Designing a minibinder against a DUF86 protein

The target is a DUF86 domain-containing protein from Gammaproteobacteria, or possibly one domain of it. The site is a mostly helical surface that mixes hydrophobic, polar and charged side chains.

Target sequence: MESAKLNFNIRLAIRHSLRVLYAREKMKDFFPLTTLSEYKNLSDEEIEHIDQLVYRFQKLQDDMGTKLFKSVVANLGETEVFNKPILEILNTLKKYGVISDDVNWQTMREIRNSLAHEYLDDINSDRALLNYLFETKSLELIQIFKDILDYIKTNLYSNLDEGTQIEINRFYETLAKSDFSDSKD

Starting binder sequence: QEPSEEERKFVRELLIALIEAYYEEKAEGKPEEALKKAEKGIQNLHYFFEEGLTKEEAVKKVFS

The binder has 64 residues, so every residue numbered above 100 here belongs to the target. At the start, binder helix 1 lies against target residues including E110, I111, S125, A128, L129 and Y132, while helix 2 reaches N104, Q106, E110 and Y132.

None of these binders was made or assayed; structures and outcomes alike are computed. Each mutant is built on and compared with the working design, the best one so far.

1. Q: What does R12I/L15M do to the starting design? A: The mutant ranks lower and is dropped. In helix 1, R12 forms a salt bridge with target E110 and rests against N113 and H117, while L15 touches E110 and I111. The mutant has no reliable binding pose, so its contacts are unknown. Isoleucine cannot form a salt bridge, but either substitution could be responsible.

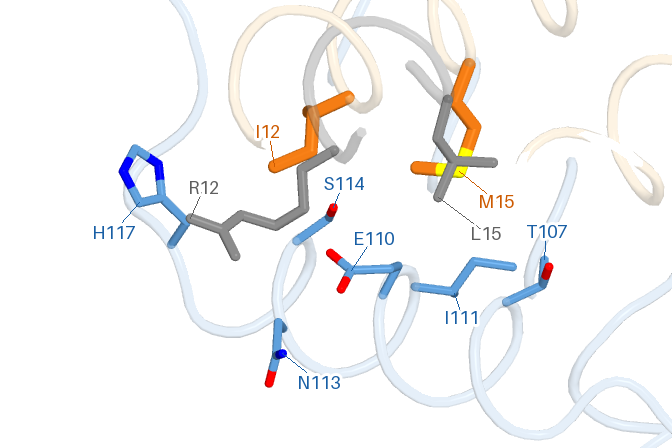
R12I/L15M near target E110, I111, N113 and H117, with old side chains in gray, new ones in orange and target residues in blue. Throughout, dashed lines are the polar contacts of just the one model drawn; the text counts only contacts that most of the models share.

2. Q: How does V11L/L15F fare? A: It is expected to reduce affinity, and the starting design stays. V11 only grazes target E110, while L15 sits against E110 and I111. Both substitutions add bulk on neighbouring turns of helix 1. Crowding is a possible cause, though the mutant cannot be placed confidently enough to check.

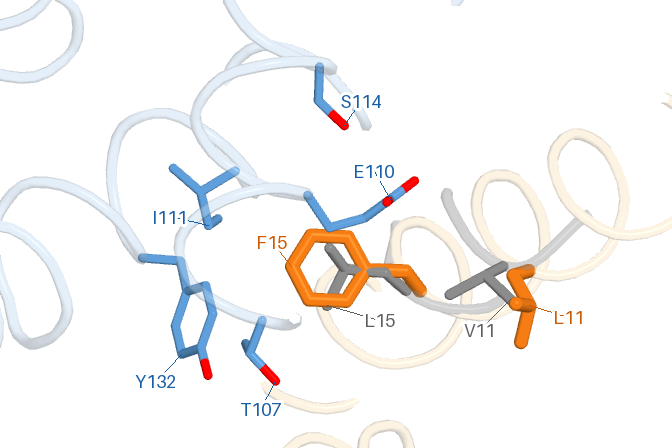
V11L/L15F with target T107, E110, I111, S114 and Y132.

3. Q: What follows from R12H/I19F? A: This pair ranks lower and is set aside. Histidine is shorter than arginine and mostly neutral, so it is a poor stand-in for the salt bridge to target E110. Phenylalanine may be too large for the place I19 fills against A128 and Y132. Without a dependable pose, both explanations remain inferences.

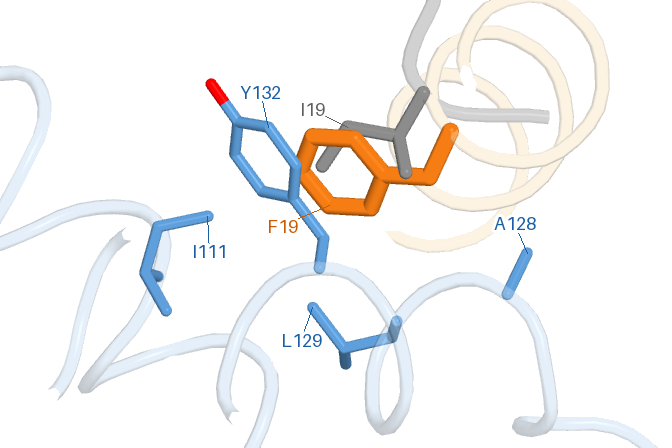
I19F among target I111, A128, L129 and Y132.

4. Q: Where does L15F/E20D rank? A: It comes out about level, so the working design is unchanged. F15 keeps leucine's contacts with target E110 and I111 and also reaches S114 and Y132. The shorter D20 loses the hydrogen bonds E20 makes to S125 and only brushes A128. The binder shifts, bringing its E39 to target Y132 and K137 while Q43 and H46 leave N104. Gains and losses may cancel, and phenylalanine evidently can fit at position 15 in some settings.

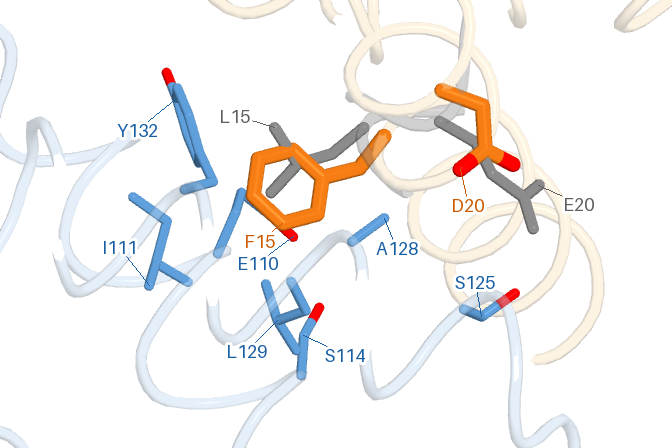
L15F/E20D with target E110, I111, S114, S125, A128 and Y132.

5. Q: What is the effect of R12E/E20D? A: Affinity is expected to fall, and neither substitution is kept. No trustworthy pose emerges. Glutamate at position 12 puts a negative charge where arginine pairs with target E110, so repulsion is a plausible cause. Shortening E20 may also cost its hydrogen bonds to S125.

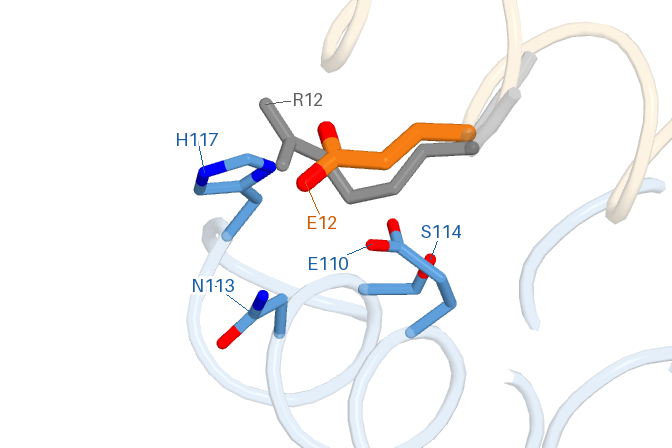
R12E beside target E110, N113, S114 and H117.

6. Q: What happens with L35A? A: The mutant ranks far higher and becomes the working design. Neither leucine nor alanine at this helix 2 position keeps in contact with the target, so direct contacts do not explain the gain. The pose shifts: R12 gains a salt bridge to target D126, I19 reaches L129, and Y22 settles against Y132. Hydrogen bonds from E20 to S125 and from Q43 to N104 disappear. The smaller side chain may let the binder's helices sit differently on the target.

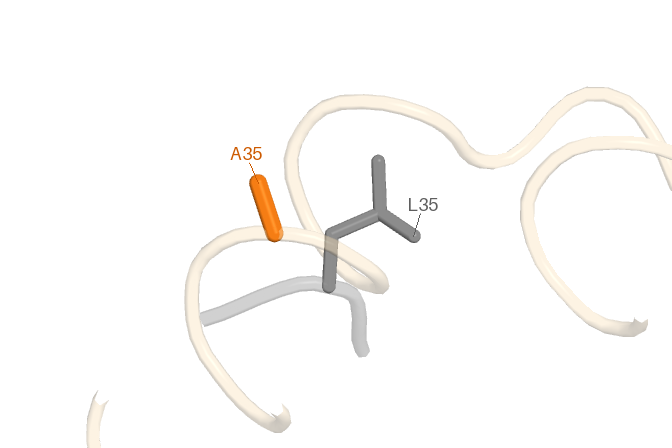
L35A, with the old binder laid onto the new pose and no target residue close enough to draw.

7. Q: How does I19V/I42A compare? A: It is expected to reduce affinity greatly and is discarded. I19 in helix 1 lies against target A128, L129 and Y132, and I42 in helix 2 against T107, E110 and Y132. With both trimmed, the binder has no convincing placement. Lost hydrophobic packing is the likely reason, though the share of each substitution is unknown.

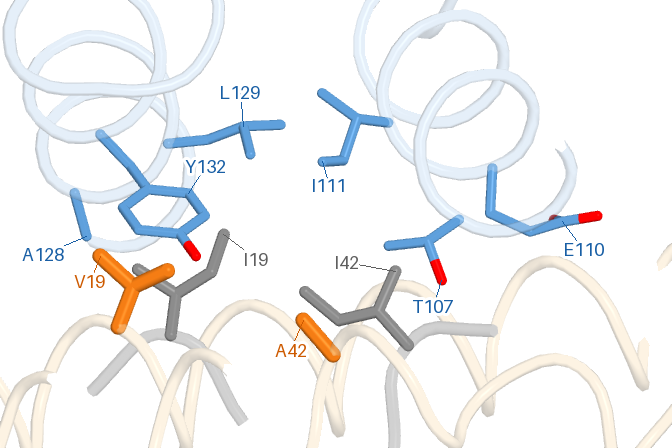
I19V/I42A with target T107, E110, A128, L129 and Y132.

8. Q: What does H46L/F48Y bring? A: It ranks far lower, so the working design stands. In helix 2, L46 touches target Q106 as histidine does, and position 48 has no lasting contact either way. Elsewhere R12 trades its D126 salt bridge for contact with H117, and I42 leaves T107 and E110. These losses may outweigh new hydrogen bonds from E39 to target N104 and Y132.

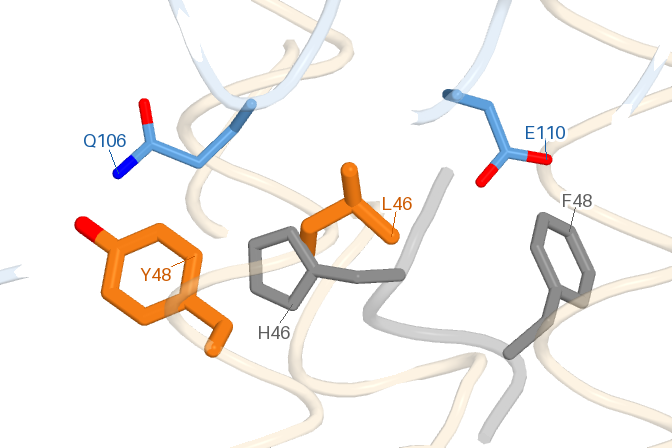
H46L/F48Y with target Q106 and E110.

9. Q: What comes of Y22D/Y23D? A: A large loss of affinity is predicted, and the tyrosines stay. Both helix 1 rings lean on target Y132, and Y23 also hydrogen bonds to E135 and to the backbone of N131 and Y132. The mutant yields no reliable pose. Aspartates remove the aromatic surface and bring negative charge near E135, which probably suits this patch poorly.

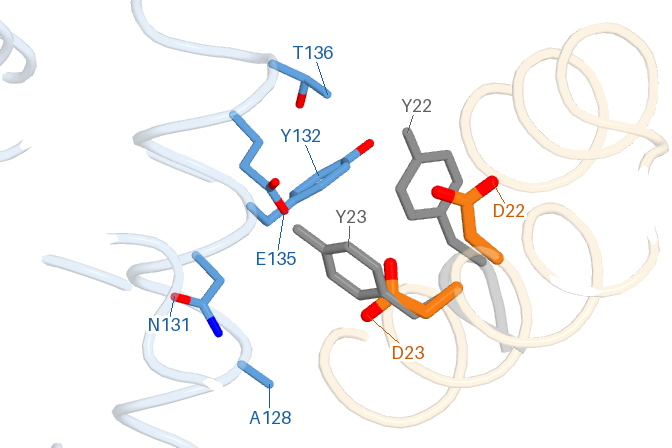
Y22D/Y23D near target N131, Y132, E135 and T136.

10. Q: How does K26R/P31A fare? A: It is expected to enhance affinity, and both substitutions join the working design. K26 in helix 1 has no persistent partner, whereas R26 forms a salt bridge with target E135, perhaps helped by arginine's reach and broad charged group. Position 31 in helix 2 stays off the target, but alanine may favor the helix there. Their contributions cannot be separated.

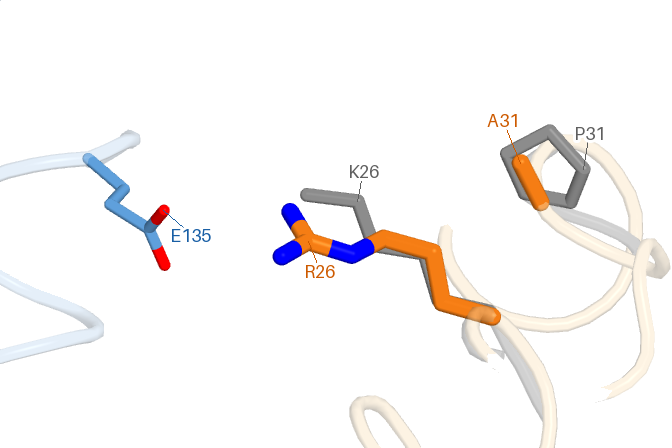
K26R/P31A with target E135.

11. Q: Where does E24D/H46Q land? A: It ranks lower and is not carried forward. Position 24 makes no steady contact before or after, and Q46 still touches target Q106. The backbone hydrogen bond between position 46 and E110 disappears, while E39 gains one to N104. These small changes explain little, although aspartate's weaker preference for helices could matter.

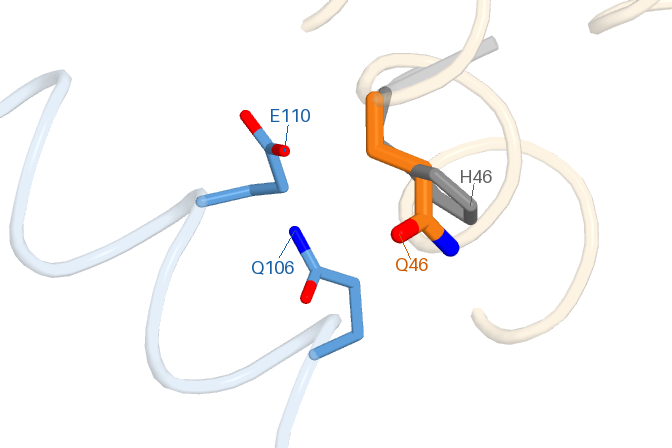
H46Q beside target Q106 and E110.

12. Q: What is the result of E20Q/L45I? A: The pair is expected to reduce affinity and is dropped. E20 now only skims target A128, and Q20 likewise skims N124 and A128. In helix 2, L45 rests against E110, which I45 hardly reaches, and E39 loses a backbone hydrogen bond to T107. Isoleucine branches closer to the backbone and may fill this space less well.

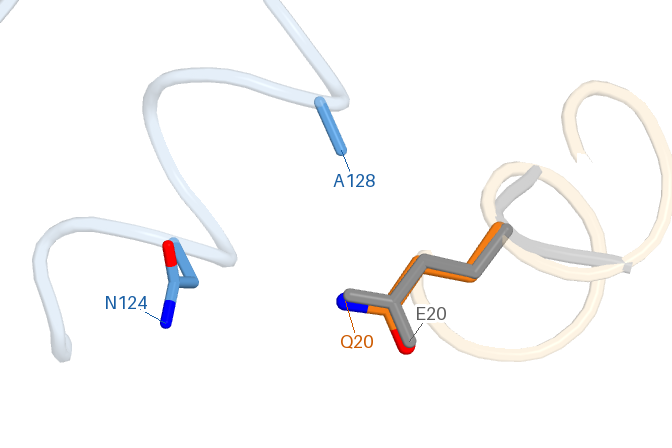
E20Q near target N124 and A128.

13. Q: What does V11R/I16Q do? A: The mutant ranks lower, leaving the working design as it is. R11 turns a glancing contact with target E110 into a salt bridge. Q16 still touches S125 and hydrogen bonds to its backbone, but lacks isoleucine's contact with L129. Binder H46 also comes away from Q106. The new polar contacts apparently do not repay the lost packing.

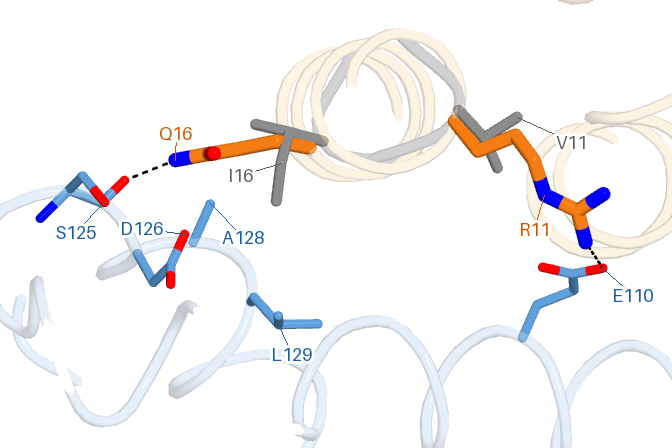
V11R/I16Q with target E110, S125, D126 and L129.

14. Q: How does Y23H compare? A: It is expected to reduce affinity, so tyrosine is retained. H23 still lies against target N131 and Y132 and adds A128, while Y22 gains contact with T136. However, tyrosine's hydrogen bonds to E135 and the N131 and Y132 backbone give way to bonding with the A128 backbone. This lone substitution suggests that tyrosine's length and hydroxyl group suit the position.

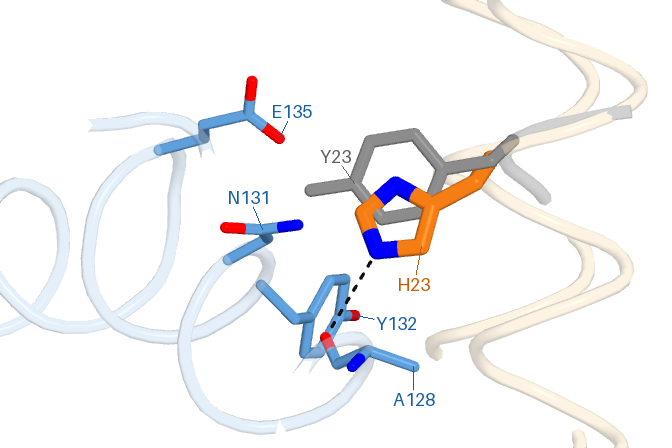
Y23H among target A128, N131, Y132 and E135.

15. Q: What happens with L15F/E39R? A: It ranks far lower and is discarded. L15 contacts target E110 and I111. E39, in helix 2, lies against N104 and T107 and forms a salt bridge with K137, despite the nearby E140. The mutant cannot be placed with confidence. Since F15 is tolerated in mutant 4, charge reversal beside K137 is the likelier cause, though that earlier background differs.

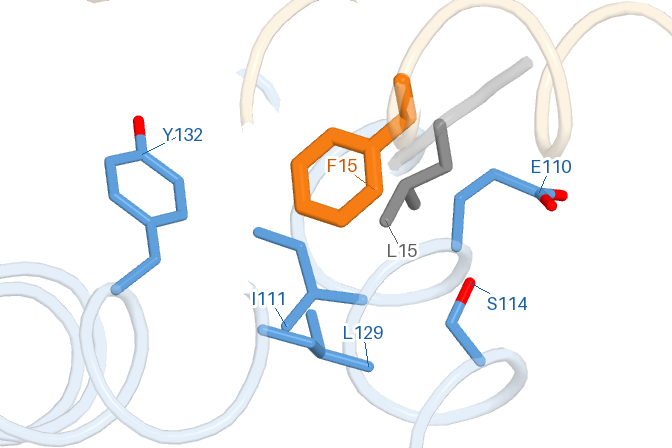
L15F with target E110, I111, S114, L129 and Y132.

16. Q: What follows from L15K/E39D? A: Predicted affinity drops sharply, and neither substitution is kept. Lysine brings a charge to the spot where leucine meets the hydrophobic target I111. Aspartate keeps the charge of E39 but may be too short to reach K137 and T107. With no dependable pose, either or both could be at fault.

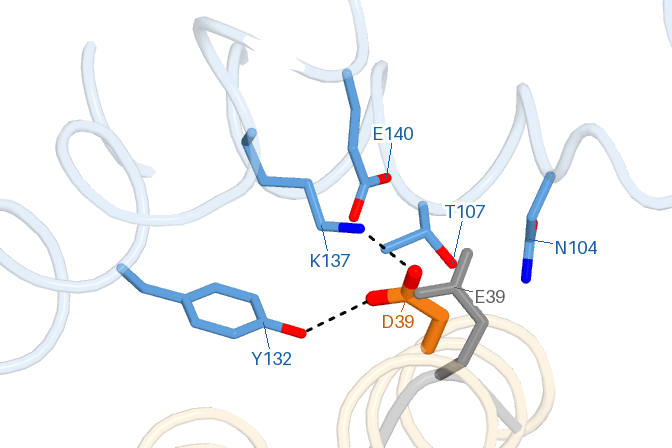
E39D near target N104, T107, K137 and E140.

17. Q: Where does R8Q/E39V rank? A: Far lower than the working design, which stays. R8 in helix 1 hydrogen bonds to Y119 in a target loop, which the shorter glutamine may not reach. Valine cannot replace the E39 salt bridge to K137. There is no reliable pose to inspect, but the result fits a role for glutamate at position 39.

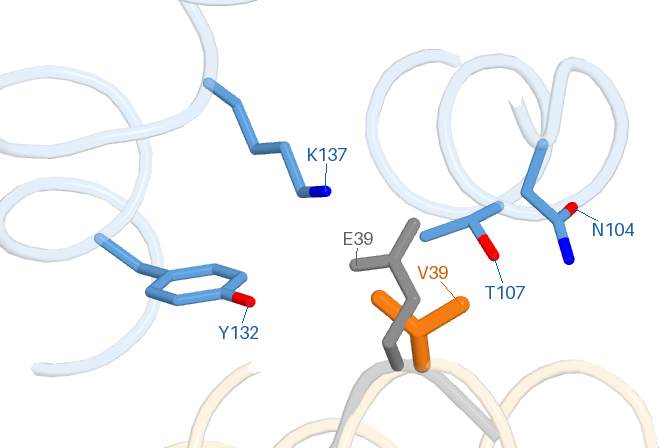
E39V near target N104, T107, Y132 and K137.

18. Q: What is the effect of A38L/F49Y? A: It is expected to enhance affinity, and both substitutions are adopted. In helix 2, A38 scarcely reaches target Y132, whereas L38 packs against it. Position 49 has no steady contact as either residue. R12 gains contact with target S114 and H46 a hydrogen bond to E110, while Y23 leaves N131 and E39 leaves N104. Fuller burial of Y132 is a plausible reason, although A38L is never tried alone.

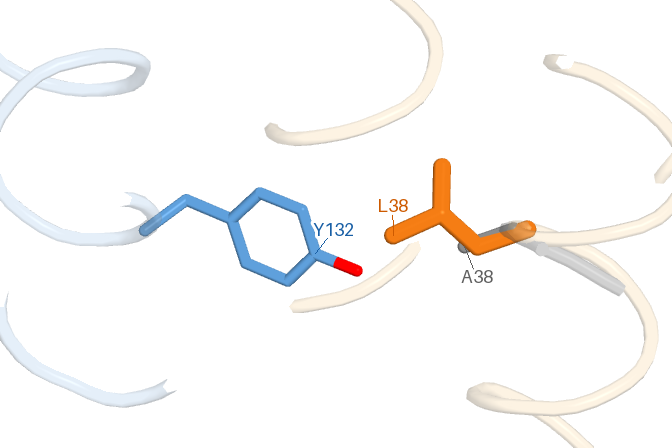
A38L beside target Y132.

The best design overall is mutant 18, which carries K26R/P31A/L35A/A38L/F49Y. It ranks far higher than the start, and its interface is predicted with confidence.

Final sequence: QEPSEEERKFVRELLIALIEAYYEERAEGKAEEAAKKLEKGIQNLHYFYEEGLTKEEAVKKVFS

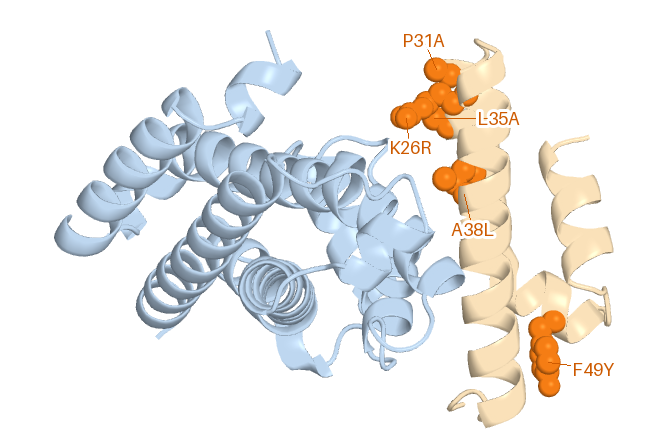
The whole final complex, with the target in pale blue, the binder in pale orange and the side chains that differ from the start as orange spheres.

What does this target want from a binder? The predictions favor hydrophobic and aromatic side chains around target Y132, supplied by binder I19, Y22, Y23 and L38. Packing continues with L15 on target I111, I16 on S125, I42 on T107 and E110, and L45 on E110. At position 23, tyrosine is preferred to histidine. Away from the contacts, alanine is strongly preferred to leucine at position 35.

Around this core, the predictions favor long side chains of complementary charge: R12 for target D126, R26 for E135 and E39 for K137. Binder Q43 and H46 add hydrogen bonds to N104 and E110. Mutants that shrink the core, put polar or charged groups into it, or replace R12, E39 or H46 rank lower, even when one gains a salt bridge. Most of these substitutions come in pairs, so the overall pattern is firmer than the verdict on any one of them.